Ranking nanobody variants against ribosomal protein bL21

The target was bL21, a protein of the large subunit of the bacterial ribosome, and the binder was a 120-residue nanobody. Every structure and binding outcome described here was predicted by computer, and none was measured.

Target sequence: MYAVFQSGGKQHRVSEGQTIRLEKLDIATGETVEFDQVLMVANGDDIKIGAPVVEGVKIKAEVVAHGRGEKIKIVKFRRRKHSRKQQGHRQWFTDVKITGIA

Starting design: QVQLQESGGGLVQPGGSLRLSCAASGFTFDDYNLSWVRQAPGEGREWVSSIQNRIHAKYYADSVKGRFTIARDNVKNTLYLLMDSLKSDDTAVYYCARGRYGPRGEFDSWGQGTQVTVSS

The two are predicted to dock like this:
Amino acid sequence: MYAVFQSGGKQHRVSEGQTIRLEKLDIATGETVEFDQVLMVANGDDIKIGAPVVEGVKIKAEVVAHGRGEKIKIVKFRRRKHSRKQQGHRQWFTDVKITGIA
Amino acid sequence: QVQLQESGGGLVQPGGSLRLSCAASGFTFDDYNLSWVRQAPGEGREWVSSIQNRIHAKYYADSVKGRFTIARDNVKNTLYLLMDSLKSDDTAVYYCARGRYGPRGEFDSWGQGTQVTVSS
């Protein structure tokens, strides 16, 4: 059984027990989160496609960790006259474990 | 100006249901996290539920999981709290709150509150 849900302008294909990485969620580790923008659900031969969302289905997940990604060096063509170091830019993320699709 | 106005509170029996509404105006509804926070008599404020609008994430306090549902209507600029299986411990003034930085303790605007009383 898997579902596709939409969050943060991205679609995520998930199954129960899977850990996925999302953009930062504003909630502590160990807390649960729900997503209800479910675009489709497949349960064996039983496939439901949303129009635009599948009614009555939610993705339940538990927050596992927050973190920052690897530094991304941004190379700019503009002048940098007094900097000895390039600044790294990190994007915050949240890892969640899918605990239910229902 | 930012305005948040709660309604839908009342007296209900244990096991009953209520729907709270929060009419919002004066800001772009999708740009903010919206929350329900409650305050029981003689207690501090307790976070109940939030929706992180931009990413469509919903959060609930452990005390209300499975009983309460947060929802919104972006056409009407209205936040809802659907409360089922109400208990006496749910008796409180319920506030609608707006914030940018997480569901707990970082609110920049509040409504006046609506009273919910669950009689035992």
């Amino acid at each position: 059984m898997y579902a596709v849900f939409q969050s943060g302008g991205k679609q995520h294909r998930v199954s129960e027990g899977q850990t996925i990485r999302l953009e930062k969620l504003d909630i502590a580790t160990g807390e649960t989160v729900e997503f209800d923008q479910v675009l489709m659900v497949a349960n064996g031969d039983d496939i439901k496609i949303g129009a635009p969302v599948v009614e009555g289905v939610k993705i339940k997940a538990e927050v596992v960790a927050h973190g920052r990604g690897e530094k991304i060096k941004i190379v700019k063509f503009r002048r940098r006259k007094h900097s000895r170091k390039q600044q790294g830019h990190r994007q915050w993320f949240t890892d969640v474990k899918i605990t239910g699709i229902a | 100006q930012v305005q948040l106005q709660e309604s839908g509170g009342g007296l209900v029996q244990p096991g009953g249901s209520l729907r709270l509404s929060c009419a919002a105006s004066g800001f772009t509804f999708d740009d903010y996290n919206l929350s329900w926070v409650r305050q029981a008599p003689g207690e501090g404020r307790e976070w109940v539920s939030s929706i992180q609008n931009r990413i469509h994430a919903k959060y609930y306090a452990d005390s209300v999981k499975g009983r309460f549902t947060i929802a919104r209507d972006n056409v009407k600029n209205t936040l809802y709290l659907l409360m089922d299986s109400l208990k006496s411990d749910d008796t409180a003034v319920y506030y609608c709150a707006r914030g940018r930085y997480g569901p707990r303790g970082e609110f920049d605007s509040w409504g006046q509150g609506t009273q919910v009383t669950v009689s035992s």

Residues are numbered sequentially along each chain, without an antibody numbering scheme. The starting design lay against an acidic patch of strands and loops, mostly through its second binding loop, CDR2. There, Q52 hydrogen-bonded to target D26, while I55 made a backbone hydrogen bond to target S7. Binder H56 rested against target Q37, A57 against target F35, and Y59 against target I27 and V33. Binder K58 paired its backbone with that of target E34 and formed a salt bridge with target D36.

From CDR3, G102 and P103 met target D26, and R104 formed a salt bridge with target E31. In the framework, Y60 touched target E34, K65 hydrogen-bonded to target T32, and D62 sat near the like charge of target E31. This design was the first running best.

1. The first candidate combined N33A in CDR1 with K58W in CDR2, and scored far below the starting design. N33 had only grazed target D26, whereas K58 had engaged target E34 and D36. No reliable binding arrangement was predicted afterwards. Losing the lysine's salt bridge was a plausible cause, although the two substitutions were not separated.

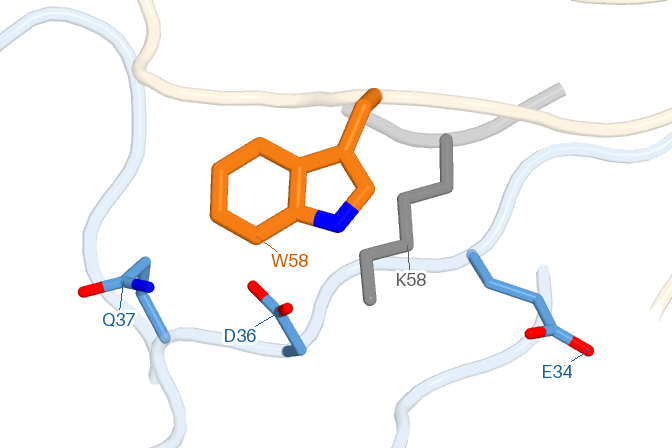
K58W beside target E34, D36 and Q37, with the old side chain gray, the new one orange and target residues blue. The close-ups each come from a single predicted structure, whose polar contacts are dashed; the text goes by what most predictions agree on, which may be fewer bonds.

2. Pairing N33Y with G102Y also scored far below the running best. Both positions had lain by target D26, to which the G102 backbone hydrogen-bonded, and the candidate could not be placed with confidence. Two bulky rings may have crowded this target loop, or CDR3 may have needed glycine's flexibility.

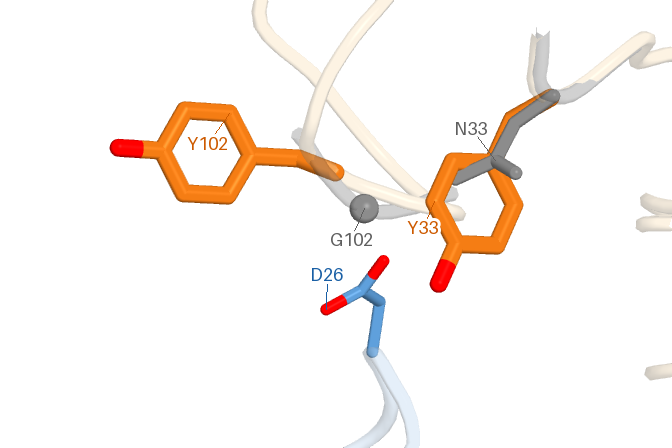
G102Y and N33Y near target D26, with the variant overlaid on the earlier design's pose.

3. Q52G, alone in CDR2, scored far below the running best. The glutamine had hydrogen-bonded to target D26, including its backbone. Glycine has no side chain to supply such bonds, which probably explained why the binder's position became uncertain.

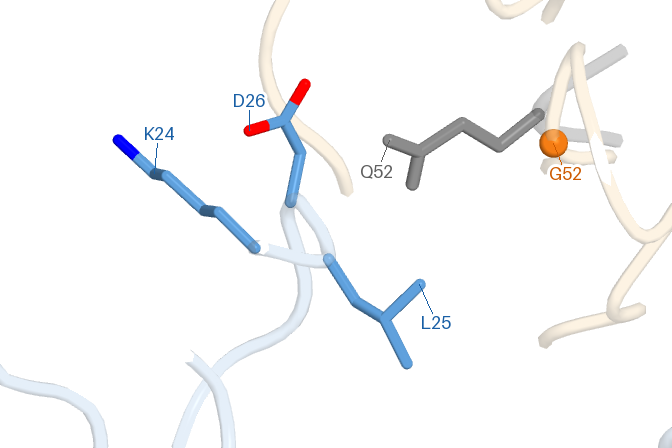
Q52G beside target K24, L25 and D26.

4. With R104K in CDR3, the candidate scored about level with the running best, and the substitution was not kept. The arginine's salt bridge to target E31 disappeared, and the lysine found no lasting contact. That bridge apparently added little, at least while the position stayed positive.

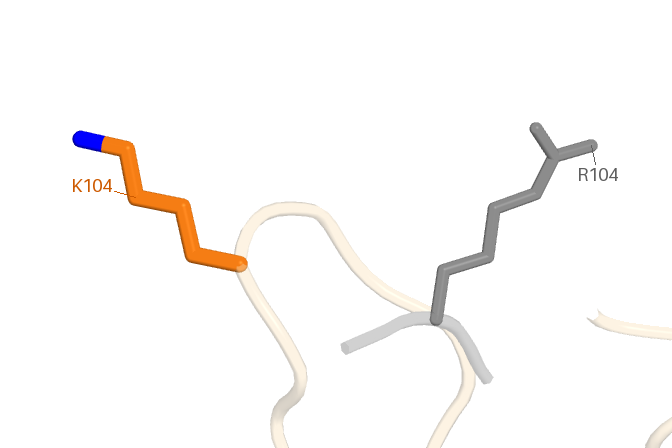
R104K, with the old binder overlaid on the new pose and no target residue near enough to draw.

5. I55L in CDR2 scored above the starting design and became the running best. The backbone hydrogen bond to target S7 survived, while side-chain contact shifted from target G8 and L25 to E23. Binder Y101 also came to rest against target D26. Leucine branches farther from the backbone than isoleucine, which may have let an equally large nonpolar group fit more comfortably.

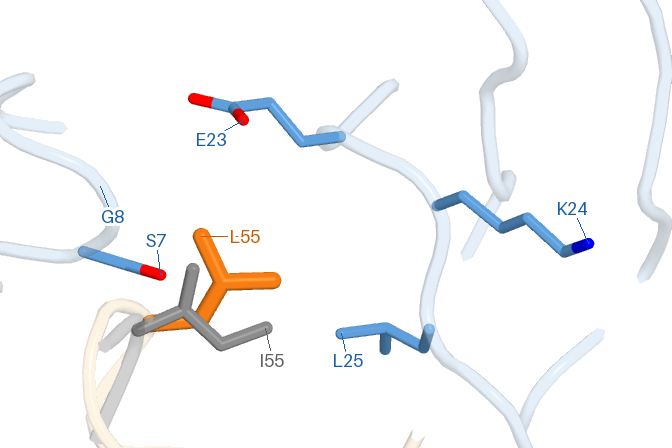
I55L among target S7, G8, E23 and L25.

6. K58D, made with L55 now in place, scored far below the running best. The lysine had lain along target E34 and paired with target D36, and the aspartate variant had no dependable fit. Reversing the charge between two acidic residues probably turned attraction into repulsion.

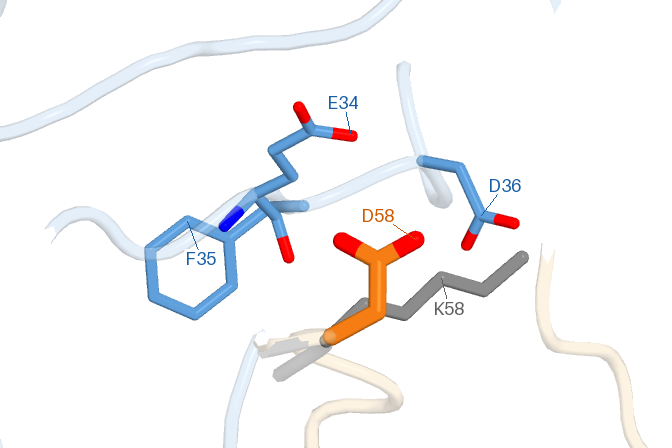
K58D by target E34, F35 and D36, overlaid on the earlier design's pose.

7. The CDR2 substitution H56I scored far below the running best. Histidine had leaned against target Q37, and with isoleucine no convincing complex emerged. A branched, wholly nonpolar side chain may have been a poor replacement for a flat, polar ring beside the glutamine.

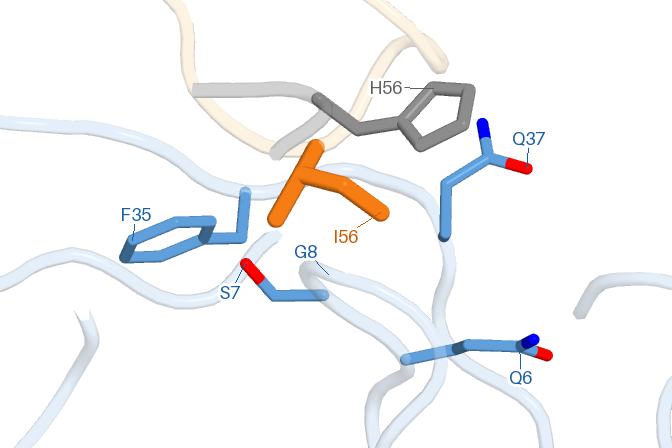
H56I near target S7, F35 and Q37, overlaid on the earlier design's pose.

8. Together, D30Y in CDR1 and H56Y scored below the running best. Position 30 had no persistent target contact before or after. Y56 still met target Q37, but binder Y101 lost its contact with target D26. Keeping a ring at 56 may have preserved the arrangement, though the decline could not be assigned to either substitution.

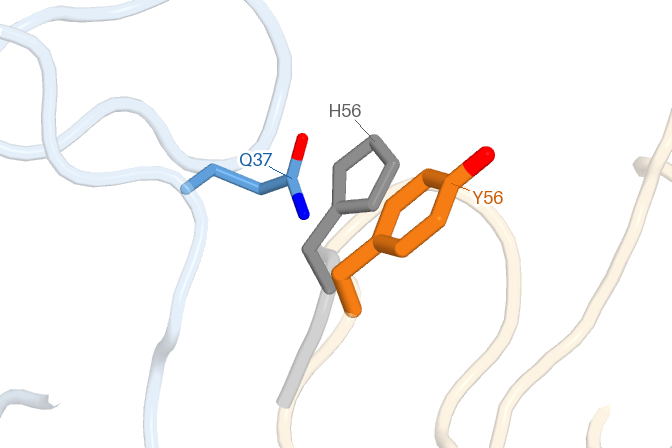
H56Y beside target Q37.

9. A candidate carrying R54G in CDR2 scored far below the running best. In that design, R54 had formed a salt bridge with target E23 and a backbone-to-backbone hydrogen bond with target G8. Glycine removed the charge and probably loosened the loop, and the binding mode was left unresolved.

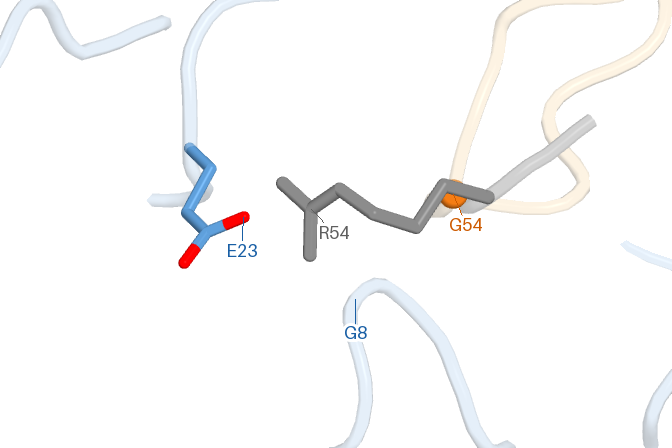
R54G beside target G8 and E23.

10. K58R with Y59M scored below the running best. R58 kept the backbone bond to target E34 and the bridge to target D36, but no longer nestled against E34. M59 still covered target I27 and V33. Elsewhere, binder L55 gained contact with target L25, while Q52 lost a hydrogen bond to the backbone of target K24. Similar chemistry seemed to hold the main contacts, with the changed shapes costing some fit.

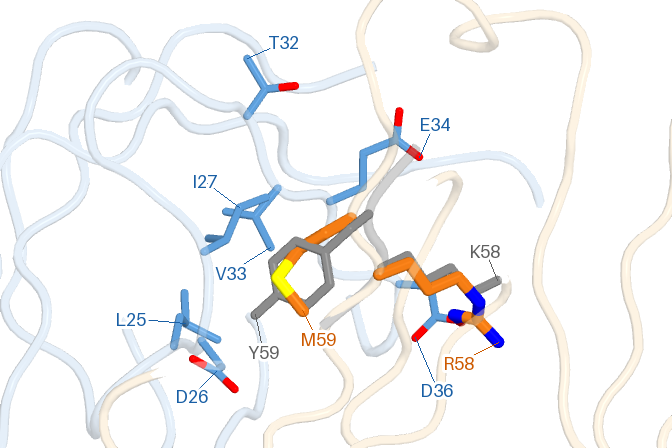
K58R and Y59M against target I27, V33, E34 and D36.

11. The neighboring substitutions R54S and L55V scored far below the running best. The old residues had both touched target E23 and made backbone hydrogen bonds to target G8 and S7, respectively. The new pair gave no trustworthy placement. Serine lacks the charge and valine has less reach than leucine, so either could have contributed.

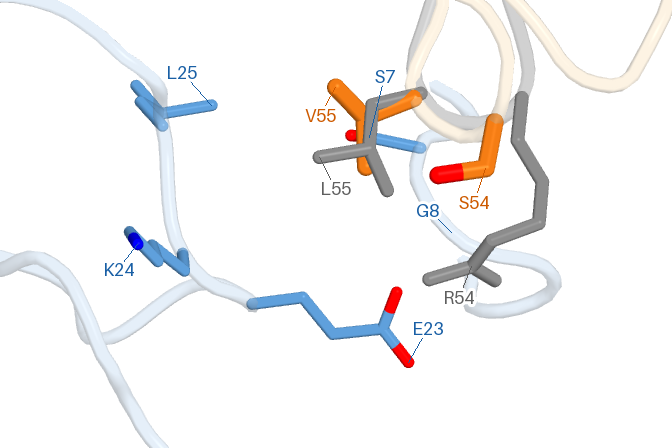
L55V and R54S near target S7, G8 and E23.

12. Q52E scored far below the running best. The glutamine had hydrogen-bonded to the backbone of target K24, and the variant's contacts could not be established. Glutamate has nearly the same shape, but normally cannot donate a hydrogen bond from its side chain. Its negative charge was probably also unwelcome near target D26.

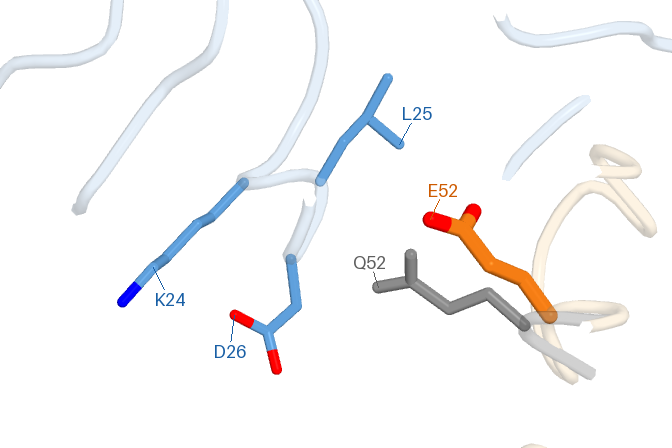
Q52E by target K24, L25 and D26, overlaid on the earlier design's pose.

13. With L55D, the candidate scored far below the running best. Leucine had rested against target E23 while its backbone bonded to target S7. Aspartate replaced that nonpolar surface with a charge likely to repel E23, and the prediction did not settle on a clear complex.

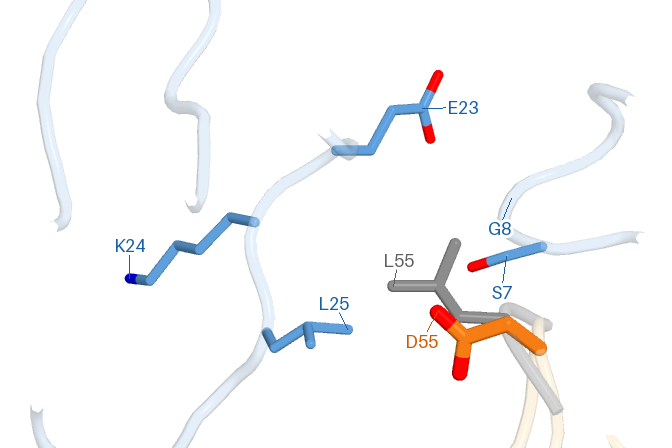
L55D among target S7, G8, E23 and L25.

14. Combining L55R with R104L scored far below the running best. L55 had contacted target S7 and E23, whereas R104 by then had no stable partner. The candidate's placement was doubtful. Arginine might have complemented target E23 in charge, but may have been too long for the space, and losing a positive charge from CDR3 could also have mattered.

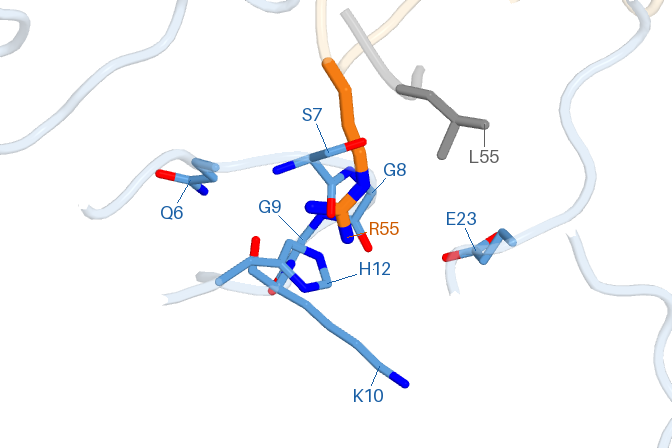
L55R near target S7, G8, K10 and E23, overlaid on the earlier design's pose.

15. A57Y in CDR2 and Y101N in CDR3 together scored far below the running best. A57 had sat against target F35 and Y101 against target D26, and no reliable arrangement replaced those contacts. Tyrosine may have overfilled a space suited to alanine, while asparagine offered less contact surface than the ring it replaced.

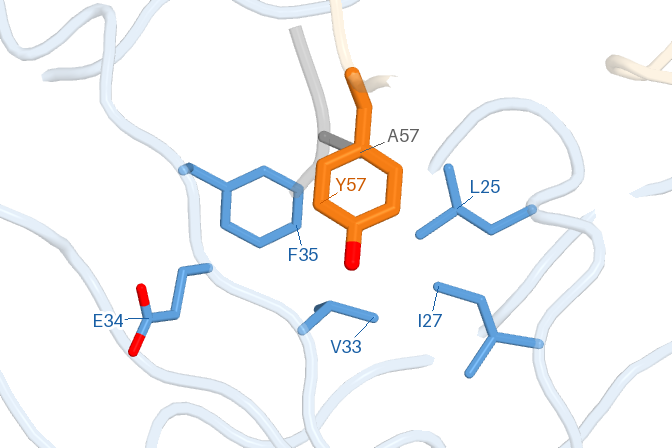
A57Y beside target L25, V33 and F35.

16. H56R scored far below the running best. Histidine's contact with target Q37 gave way to an uncertain binding mode. Taken with the isoleucine and tyrosine candidates, this suggested a preference for a flat ring, and that an acidic target does not reward positive charge everywhere.

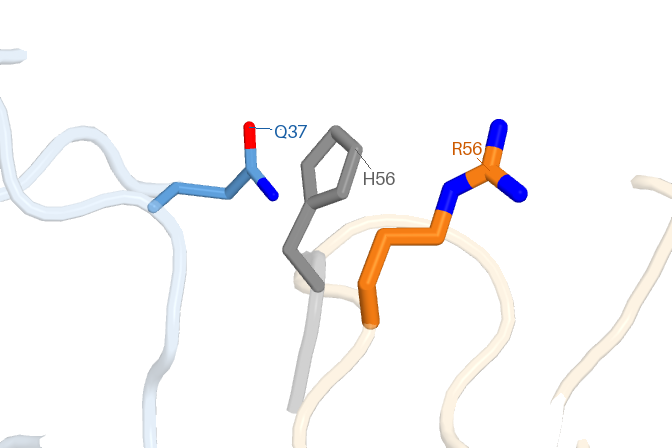
H56R beside target Q37.

17. N33T in CDR1 with P103R in CDR3 scored above the running best, and both were carried forward alongside L55. Neither old residue had held a steady target contact in the preceding design. T33 just brushed target D26, and R103 had no consistent partner. Extra positive charge near an acidic surface may have helped, but the contacts did not explain the gain or single out either substitution.

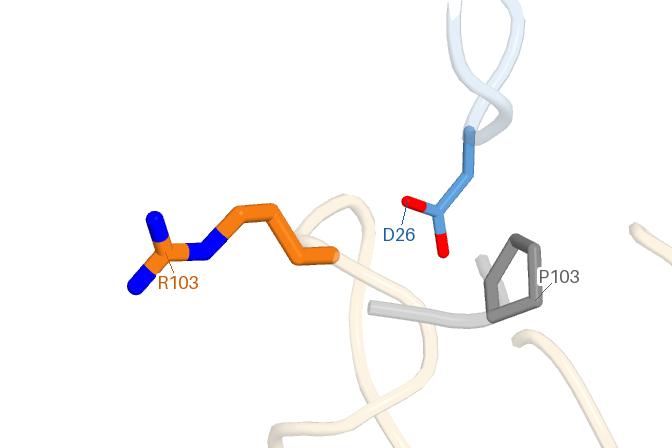
P103R near target D26, with the old binder overlaid on the new pose.

18. Adding N53I in CDR2 gave a candidate that scored above the running best and took its place. Neither asparagine nor isoleucine made lasting contact with the target, so the interface offered no direct explanation. An effect on the loop's shape between binder Q52 and R54 was one possibility.

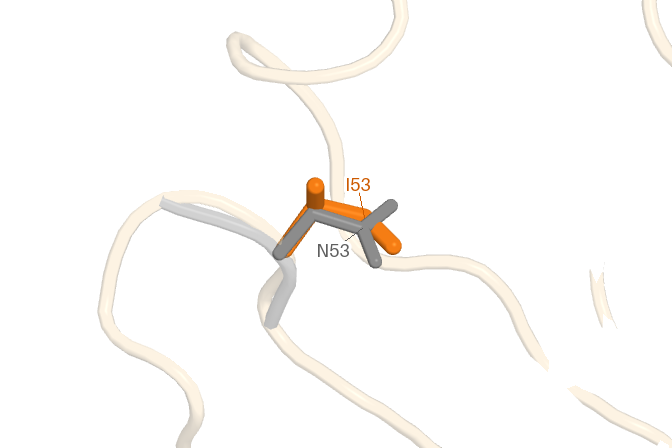
N53I, with no target residue near enough to draw.

19. R54S with Y59S scored below the running best. The salt bridge from R54 to target E23 was lost, and S54 only skimmed target G8. Where Y59 had covered target I27 and V33, S59 made glancing contact with target I27 and T32. Binder K65 gained a hydrogen bond to target T32, apparently too little to offset the lost charge and surface. Still, a bound arrangement survived without R54 in this background.

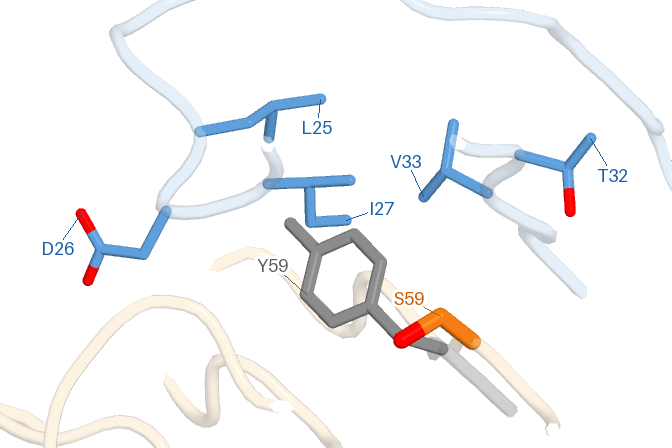
Y59S beside target I27, T32 and V33.

The best design overall was candidate 18, which carried N33T, N53I, I55L and P103R. It scored far above the starting design, and its interface was predicted with confidence.

Final design: QVQLQESGGGLVQPGGSLRLSCAASGFTFDDYTLSWVRQAPGEGREWVSSIQIRLHAKYYADSVKGRFTIARDNVKNTLYLLMDSLKSDDTAVYYCARGRYGRRGEFDSWGQGTQVTVSS

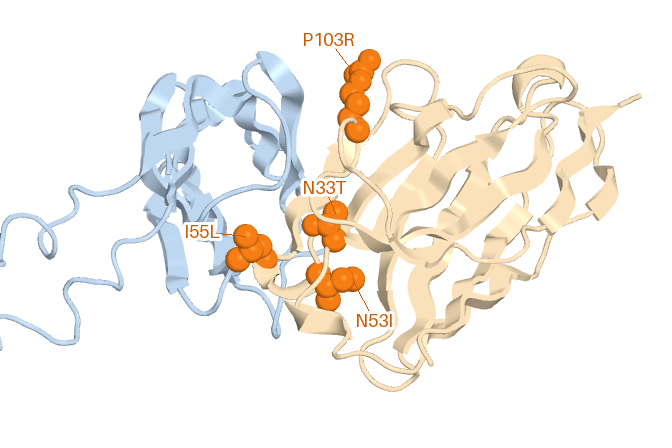
The whole final complex, with the target pale blue, the binder pale orange and side chains that differ from the start as orange spheres.

In the final model, binder T33 hydrogen-bonded to target D26 and R103 formed a salt bridge with target E31, although neither interaction had been evident when those substitutions entered. Binder Y101 lay against target D26 and I27, and R104 against target A28.

The predictions favored a binder whose CDR2 carried the interface. They preferred glutamine at 52 to bond with the backbone of target K24 and D26, arginine at 54 facing target E23, and lysine at 58 facing target D36. Between these, they favored leucine at 55, histidine at 56 against target Q37, and probably a small residue at 57 against target F35. Tyrosine at 59 appeared to suit the nonpolar target I27 and V33, although 57 and 59 were changed only in pairs with other positions. Isoleucine at 53 and the combination of T33 with R103 improved predicted binding further. The changes to avoid, on these predictions, were acidic side chains at 52, 55 or 58, glycine at 52 or 54, and isoleucine or arginine at 56.